# Mutating a minibinder against ZapA

The target is cell division protein ZapA from Pseudomonadota.

Target sequence: MGQVTVTLNGRTYRLRCDDGEEQRLLALADYVREKVDGLVREFGQIGEDRLLLMACLLLSDELFECREQLLHGGRRPDYRDAAGGSSDRVRSAAR

Starting minibinder: PSEEERIRRRLRRQIMLFAVALSFLAEQAEREGNEEMMEAVRELERLLAKIKAAGSIEETEREIRKFKRSLKKFKRRFLGEDEEENQ

In silico complex, binder last:
Amino acid sequence: MGQVTVTLNGRTYRLRCDDGEEQRLLALADYVREKVDGLVREFGQIGEDRLLLMACLLLSDELFECREQLLHGGRRPDYRDAAGGSSDRVRSAAR
Amino acid sequence: PSEEERIRRRLRRQIMLFAVALSFLAEQAEREGNEEMMEAVRELERLLAKIKAAGSIEETEREIRKFKRSLKKFKRRFLGEDEEENQ
Repeated sequence: MGQVTVTLNGRTYRLRCDDGEEQRLLALADYVREKVDGLVREFGQIGEDRLLLMACLLLSDELFECREQLLHGGRRPDYRDAAGGSSDRVRSAAR
Repeated sequence: PSEEERIRRRLRRQIMLFAVALSFLAEQAEREGNEEMMEAVRELERLLAKIKAAGSIEETEREIRKFKRSLKKFKRRFLGEDEEENQ
């Protein structure tokens, strides 16, 4: 059984995972940390649970944009970030 | 998406985050009975409305800078000292 340690906004979490899943879990946690850090920089320490909810909303908006792009087939050779909502036609997600 | 579309998406997302954050700050001010803080939140809400009413990317970004300056003052006054972000 694997384990990783994640630090997010000054708090440390010990997360268990299946063997071989450690690097993926760390990558996911790093992405979340990046969003939380940006929110703290923008809004300050408005509350850990509030910051996490805002991070979830931001990630969900990015997911919706990616889904719209996949449903309408991507348009550009450049890949796009997986974030951001879009109501327009999109090509396959790349990023 | 075009460069303009990418900018508009970024601005829309930023506006969404501003609105959510103000909802939390208003709730906190009400819970604490802090009328001074509530009035400051109302001022930020008026500035947010100006951002939403802007007719161009340039005007939107200009109104966002005004909002951020006011937010910085708010953070110092009610939430403690914060790092300089856009000054």

All structures and effects on binding described here are computed, and none has been tested by experiment.

## Step 1: p.Arg12Tyr and p.Glu85Lys

Together, p.Arg12Tyr and p.Glu85Lys score about level with the starting design, which remains the running best. Binder positions 12, in helix 1, and 85, in a loop, make no lasting contact with ZapA before or after. The pose shifts and binder Glu81 gains a hydrogen bond to the backbone of target Gln45, with no evident benefit.

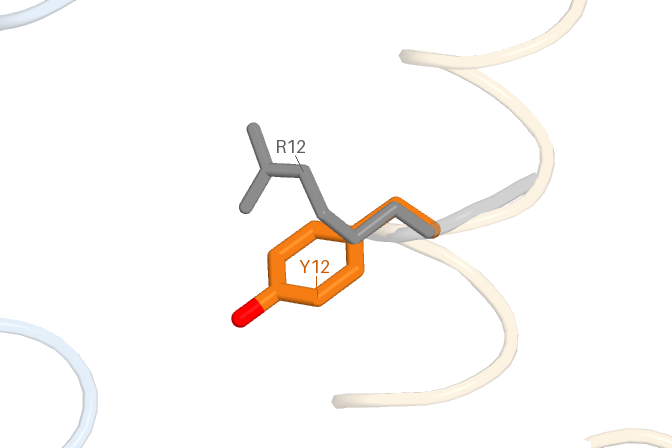
The p.Arg12Tyr site, with the old binder overlaid on the new pose, the old side chain gray and the new one orange; target residues, blue in these close-ups, are too distant to appear. Throughout, dashed lines are the polar contacts of just the one model drawn; the text follows the consensus of the predictions, so the two can differ.

## Step 2: p.Leu71Glu

The p.Leu71Glu mutation leaves predicted binding essentially unchanged and is not kept. In binder helix 3, Leu71 rests against target Phe43, whereas the glutamate lies against target Leu57 and hydrogen-bonds to Ser60. The binder docks differently, so this says little about whether the original site tolerates a charge.

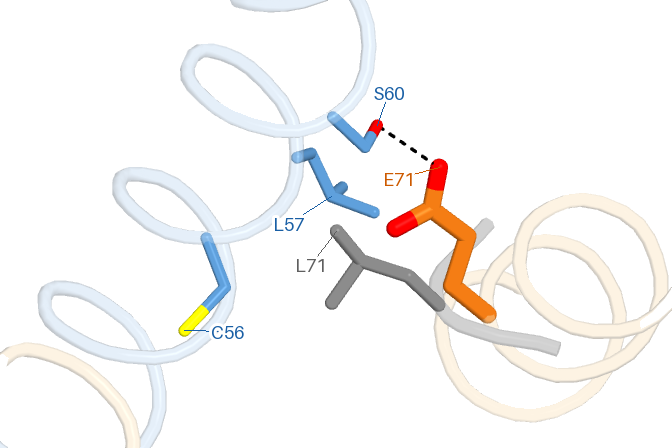
The p.Leu71Glu site near target Cys56, Leu57 and Ser60, with the old binder overlaid on the new pose.

## Step 3: p.Arg9Ile and p.Lys75Arg

Combining p.Arg9Ile with p.Lys75Arg is predicted to boost binding, and this design becomes the running best. In helix 1, Ile9 still touches target Glu65 but gives up the arginine's salt bridge. Binder Arg13 also loses its bridge to Glu65, while binder Pro1 meets target Gln69.

In helix 3, Lys75 hydrogen-bonds to the backbone of target Glu42 and leans on Phe43. Arg75 keeps both interactions, adds a bond to the Arg41 backbone and packs against Glu42. Its guanidinium group plausibly suits the carbonyls at the end of this target helix, though the pairing prevents crediting either mutation alone.

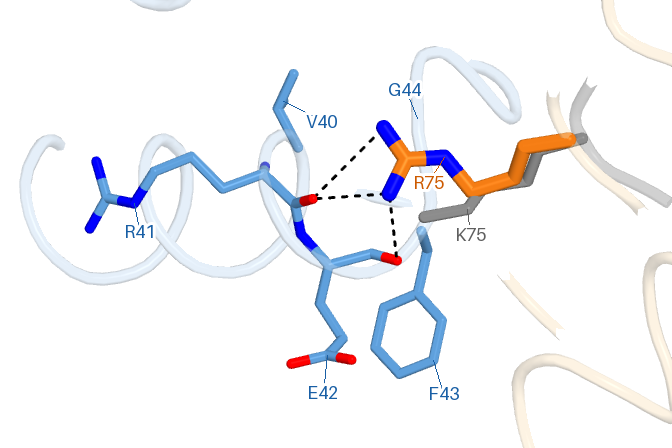
The p.Lys75Arg site beside target Val40 through Gly44.

## Step 4: p.Arg75Met

With p.Arg75Met, the design scores far below the running best, so Arg75 stays. Methionine lies against target Phe43 and Ile46, but its side chain cannot donate the hydrogen bonds that arginine makes to the backbone of Arg41 and Glu42. Nonpolar contact alone seems a poor substitute.

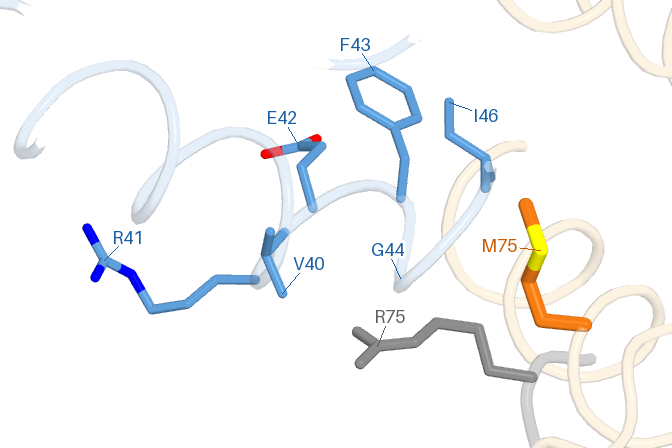
The p.Arg75Met site with target Val40 through Gly44 and Ile46.

## Step 5: p.Phe18Tyr and p.Gln28Glu

The pair p.Phe18Tyr and p.Gln28Glu scores on a par with the running best and is set aside. Both are in helix 1. Tyr18 preserves the phenylalanine's packing against target Glu42 and Phe43 and adds a hydrogen bond to Glu42. Glu28 forms a salt bridge with target Arg50, which the glutamine only grazes. Binder Lys68, however, loses its packing and salt bridge with Glu42, perhaps offsetting these gains.

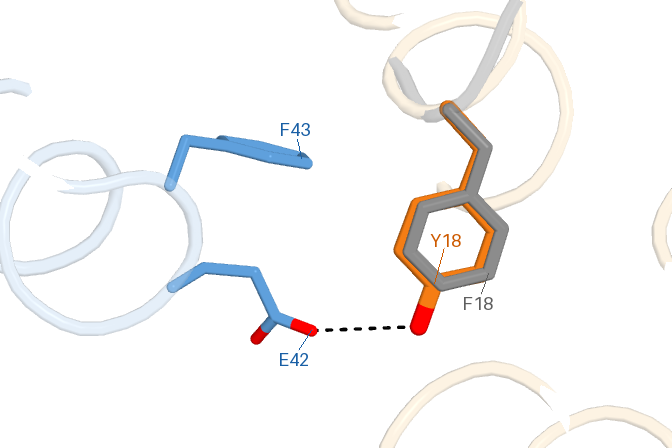
The p.Phe18Tyr site beside target Glu42 and Phe43.

## Step 6: p.Phe18Tyr and p.Leu71His

Pairing p.Phe18Tyr with p.Leu71His is predicted to diminish binding, and neither is kept. Tyr18 again hydrogen-bonds to target Glu42. His71 retains the leucine's contact with target Phe43 but trades packing against Glu42 for a bond to its backbone, and binder Lys68 stops packing there too. The new polar contacts may not repay the lost packing.

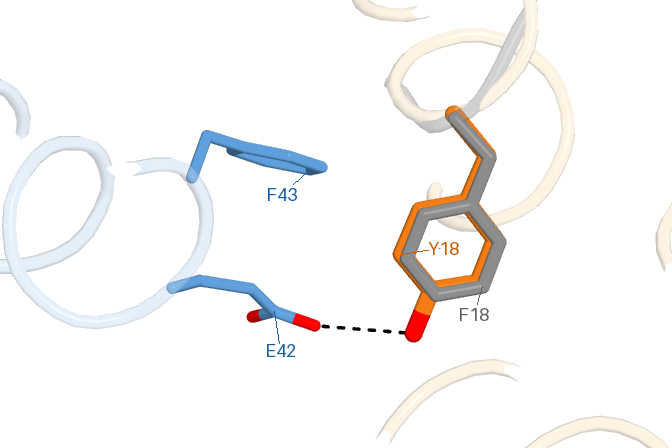
The p.Phe18Tyr site in this combination, with target Glu42 and Phe43.

## Step 7: p.Leu71His

On its own, p.Leu71His scores below the running best and is dropped. The binder takes a different pose, with His71 only brushing target Ser60 where Leu71 had nestled against Glu42 and Phe43. Histidine could therefore account for the decline in step 6, although the poses differ. Polarity alone is an incomplete explanation, since glutamate here is neutral in the starting design.

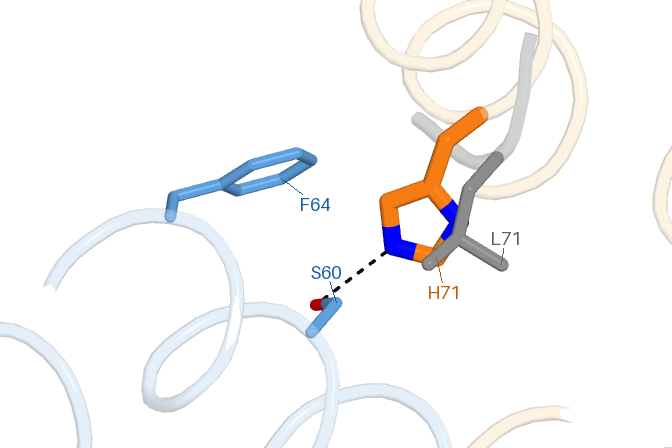
The p.Leu71His site near target Ser60 and Phe64, with the old binder overlaid on the new pose.

## Step 8: p.Glu27Gly and p.Arg75Met

The design carrying p.Glu27Gly and p.Arg75Met scores below the running best, which stands. Glycine removes the salt bridge from helix 1 to target Arg50 and generally favors helices less than glutamate does. Met75 touches target Glu42 and Phe43 but lacks the backbone hydrogen bonds. Since methionine is costly by itself, the worth of Glu27 remains unclear.

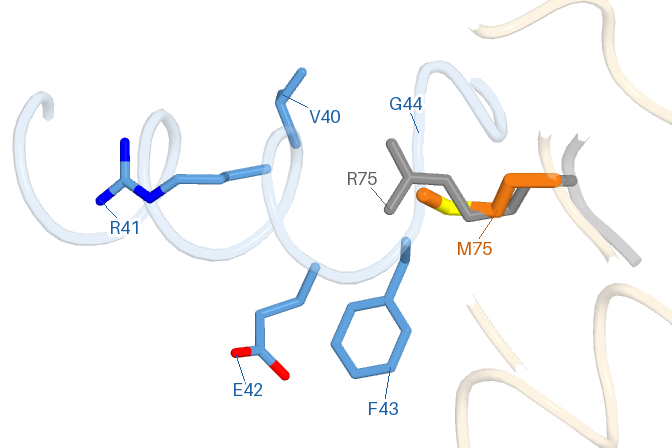
The p.Arg75Met site in this combination, beside target Val40 through Gly44.

## Step 9: p.Arg8Ala

Introducing p.Arg8Ala makes no appreciable difference to predicted binding, and Arg8 is retained. Neither side chain at this helix 1 position engages ZapA consistently, so the truncation has little interface to disturb.

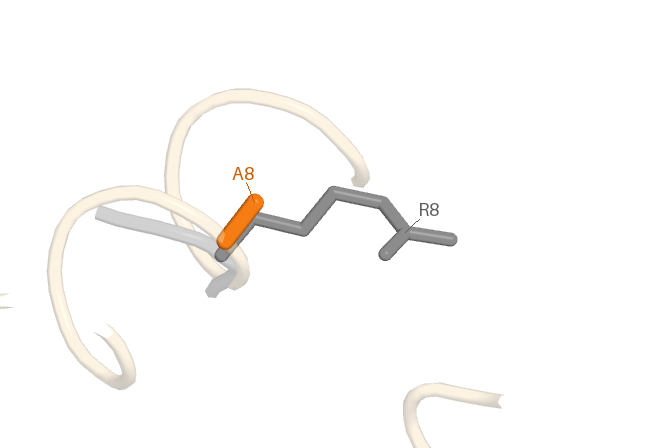
The p.Arg8Ala site, with no target residue near enough to draw.

## Step 10: p.Arg75Met and p.Phe78His

Together, p.Arg75Met and p.Phe78His are predicted to diminish binding and are discarded. Met75 keeps only the contact with target Phe43, again forfeiting the bonds to the Arg41 and Glu42 backbone. Position 78, also in helix 3, has no persistent target contact with either ring. The contacts do not explain why the decline is milder than with methionine alone.

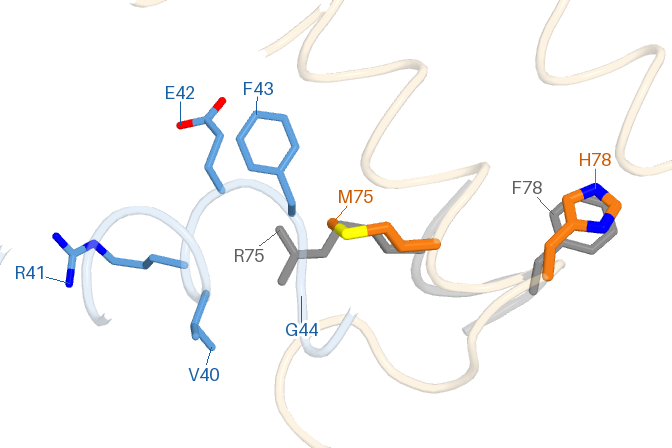
The p.Arg75Met and p.Phe78His sites with target Val40 through Gly44.

## Step 11: p.Phe24Glu

The p.Phe24Glu mutation is predicted to diminish binding sharply, so Phe24 stays. Its ring, in helix 1, lies against target Arg50 and Met54. Glutamate keeps contact with Arg50 and adds a salt bridge, but leaves Met54. Binder Leu25 picks up target Ile46, while binder Pro1 loses Gln69. Charge pairing apparently cannot replace a broad hydrophobic surface here.

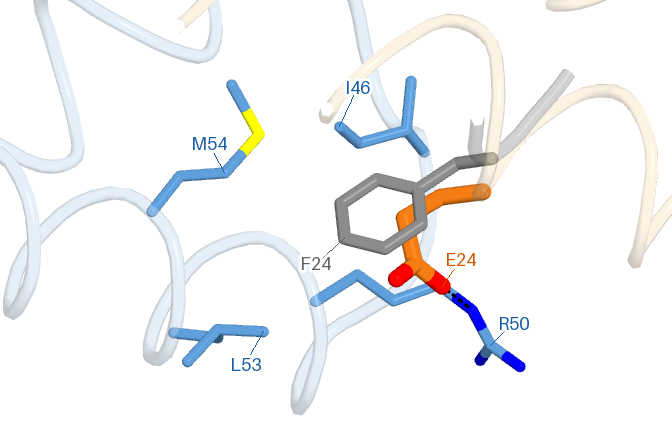
The p.Phe24Glu site among target Ile46, Arg50, Leu53 and Met54.

## Step 12: p.Leu17Phe and p.Ala21Val

With p.Leu17Phe and p.Ala21Val, the design falls far below the running best and is not carried forward. Leu17, in helix 1, fits among target Leu39, Phe43, Met54 and Leu58; phenylalanine loses Leu39 and reaches Leu57. One turn along, Val21 adds target Ile46 and Met54 to alanine's contact with Phe43.

The pose shifts, and binder Pro1, Ile9 and Arg75 lose their packing against target Gln69, Glu65 and Glu42, respectively. The combined bulk may overfill this hydrophobic patch.

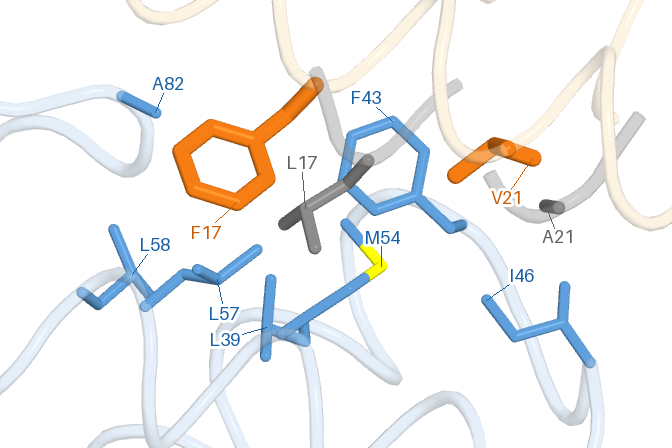
The p.Leu17Phe and p.Ala21Val sites with target Leu39, Phe43, Ile46, Met54, Leu57, Leu58 and Ala82.

## Step 13: p.Ala21Val and p.Arg75Leu

The combination of p.Ala21Val and p.Arg75Leu scores below the running best and is not adopted. Val21 reaches target Met54 as well as Phe43, while Leu75 touches Phe43 without arginine's backbone bonds. Binder Glu81 gains contact with target Gly44 and Gln45, and binder Lys68 stops packing against Glu42. The lost hydrogen bonds could suffice to explain the decline, leaving valine's share uncertain.

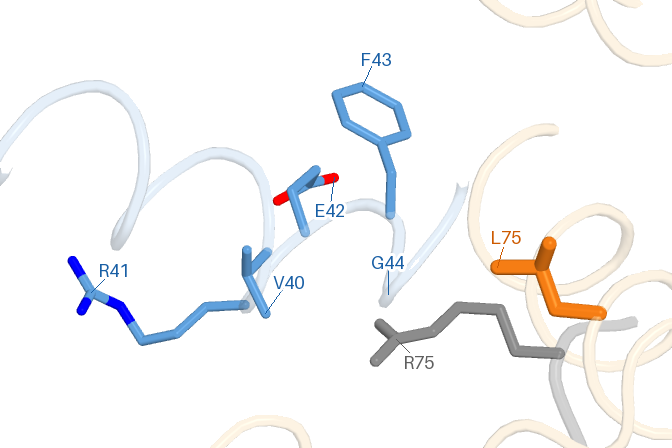
The p.Arg75Leu site beside target Val40 through Gly44.

## Step 14: p.Phe24Ser

A large drop in predicted binding follows p.Phe24Ser, and the running best is unchanged. Serine touches and hydrogen-bonds to target Arg50 but no longer reaches Met54. The pose shifts, with binder Leu25 meeting target Ile46 and binder Lys68 losing its packing against Glu42. As with glutamate, a polar link to Arg50 seems unable to make up for the missing ring.

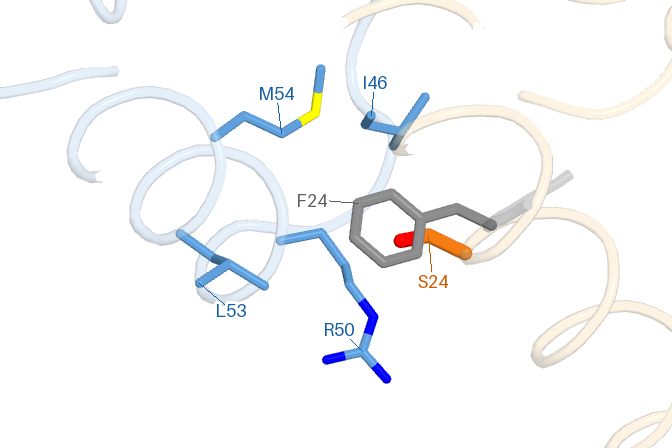
The p.Phe24Ser site among target Ile46, Arg50, Leu53 and Met54.

## Step 15: p.Ala21Ile and p.Glu27Ile

Adding p.Ala21Ile and p.Glu27Ile is predicted to diminish binding, so both are left behind. Ile21 extends beyond target Phe43 to Ile46 and Met54, while Ile27 gives up the salt bridge with target Arg50. Binder Arg75 loses its bond to the target Arg41 backbone and its packing against Glu42, and binder Pro1 leaves Gln69. Crowding at position 21, the missing bridge, or both could be responsible.

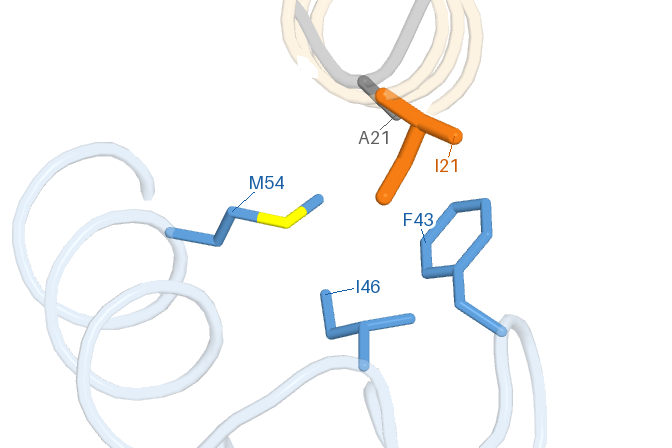
The p.Ala21Ile site with target Phe43, Ile46 and Met54, the old binder overlaid on the new pose.

## Step 16: p.Arg13Lys

The p.Arg13Lys variant scores below the running best and is not kept. Arg13, in helix 1, lies against target Asp61 and Glu62 and forms a salt bridge with Asp61. Lysine instead touches Leu58 and pairs with Glu62 and Glu65. The pose shifts, and binder Arg75 loses its packing against target Glu42. Arginine's reach and shape appear to matter beyond its charge.

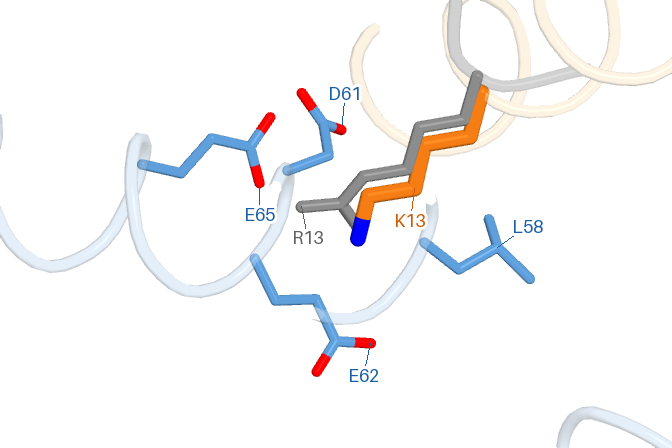
The p.Arg13Lys site near target Leu58, Asp61, Glu62 and Glu65.

## Step 17: p.Leu25Tyr

The p.Leu25Tyr variant scores above the running best and takes its place. Leu25, in helix 1, only skims target Ile46. Tyrosine packs against Ile46 and hydrogen-bonds to the backbone of target Phe43. A longer aromatic side chain with a polar tip seems well suited to this edge of the hydrophobic patch, where there is little existing contact to sacrifice.

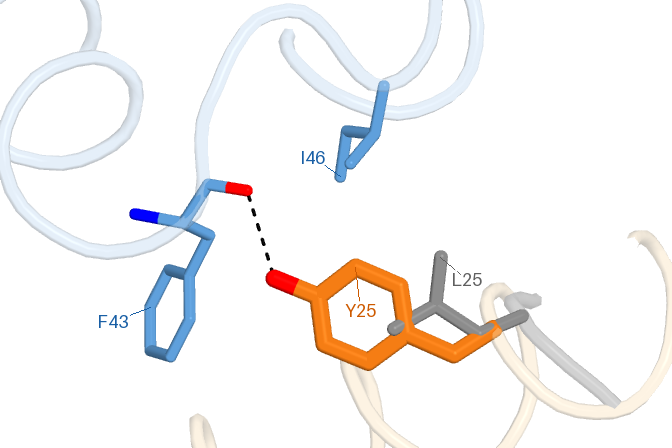
The p.Leu25Tyr site beside target Phe43 and Ile46.

## Step 18: p.Ala21Asn

In the design now carrying Tyr25, p.Ala21Asn is predicted to diminish binding, so Ala21 stays. Asparagine still touches target Phe43, but the pose shifts. Binder Val20 leaves target Met54, and binder Tyr25 and Arg75 lose their bonds to the target backbone at Phe43 and Arg41, respectively. Every larger residue tried here accompanies a decline, suggesting limited room, though only asparagine is tested alone.

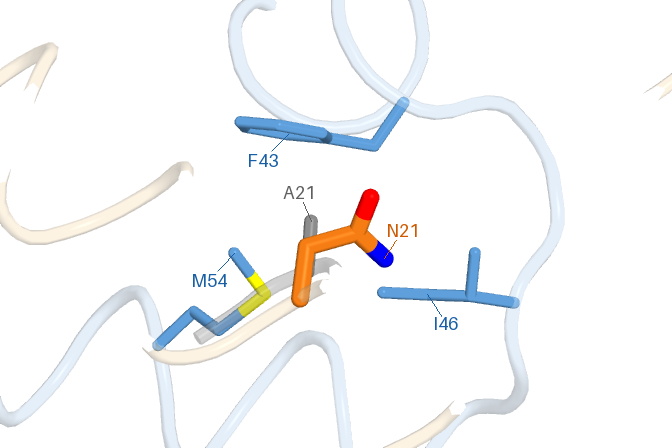
The p.Ala21Asn site with target Phe43, Ile46 and Met54.

## The overall best design

The design from step 17 carries p.Arg9Ile, p.Leu25Tyr and p.Lys75Arg. It scores above the starting design, and its interface is modeled with confidence.

Final sequence: PSEEERIRIRLRRQIMLFAVALSFYAEQAEREGNEEMMEAVRELERLLAKIKAAGSIEETEREIRKFKRSLKKFRRRFLGEDEEENQ

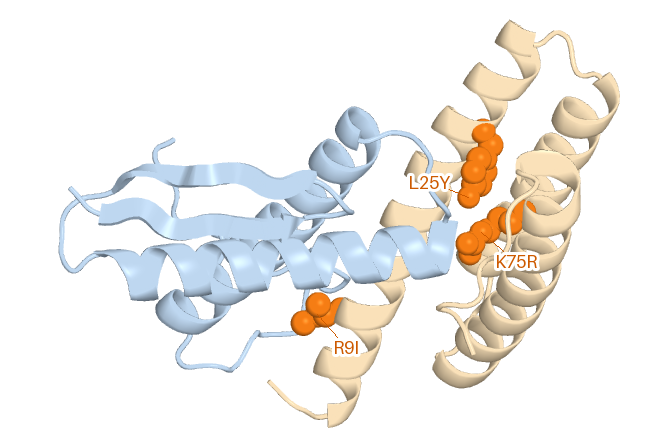
The whole final complex, with ZapA pale blue, the binder pale orange and side chains that differ from the start as orange spheres.

## What ZapA wants from a binder

The predictions favor a close hydrophobic fit between binder helix 1 and target Leu39, Phe43, Ile46, Met54 and Leu57. Binder Leu17, Phe18, Val20, Ala21 and Phe24 supply much of it, with Leu71 joining from helix 3. Position 24 appears to need a large nonpolar side chain, and position 21 a small one.

Around that patch, the models favor side chains that both pack and hydrogen-bond to the target backbone: Tyr25 at Phe43, and Arg75 at Arg41 and Glu42. Arginine is preferred to lysine at binder position 13, facing target Asp61. Binder Glu27 and Lys68 form salt bridges with target Arg50 and Glu42, though their individual value is not isolated.

The predictions argue against polar replacements for Phe24, nonpolar replacements for Arg75, histidine at position 71, and enlarging positions 17 and 21 together. The changes tried away from the interface show no clear benefit, and a new polar contact looks most useful when it leaves the existing packing intact.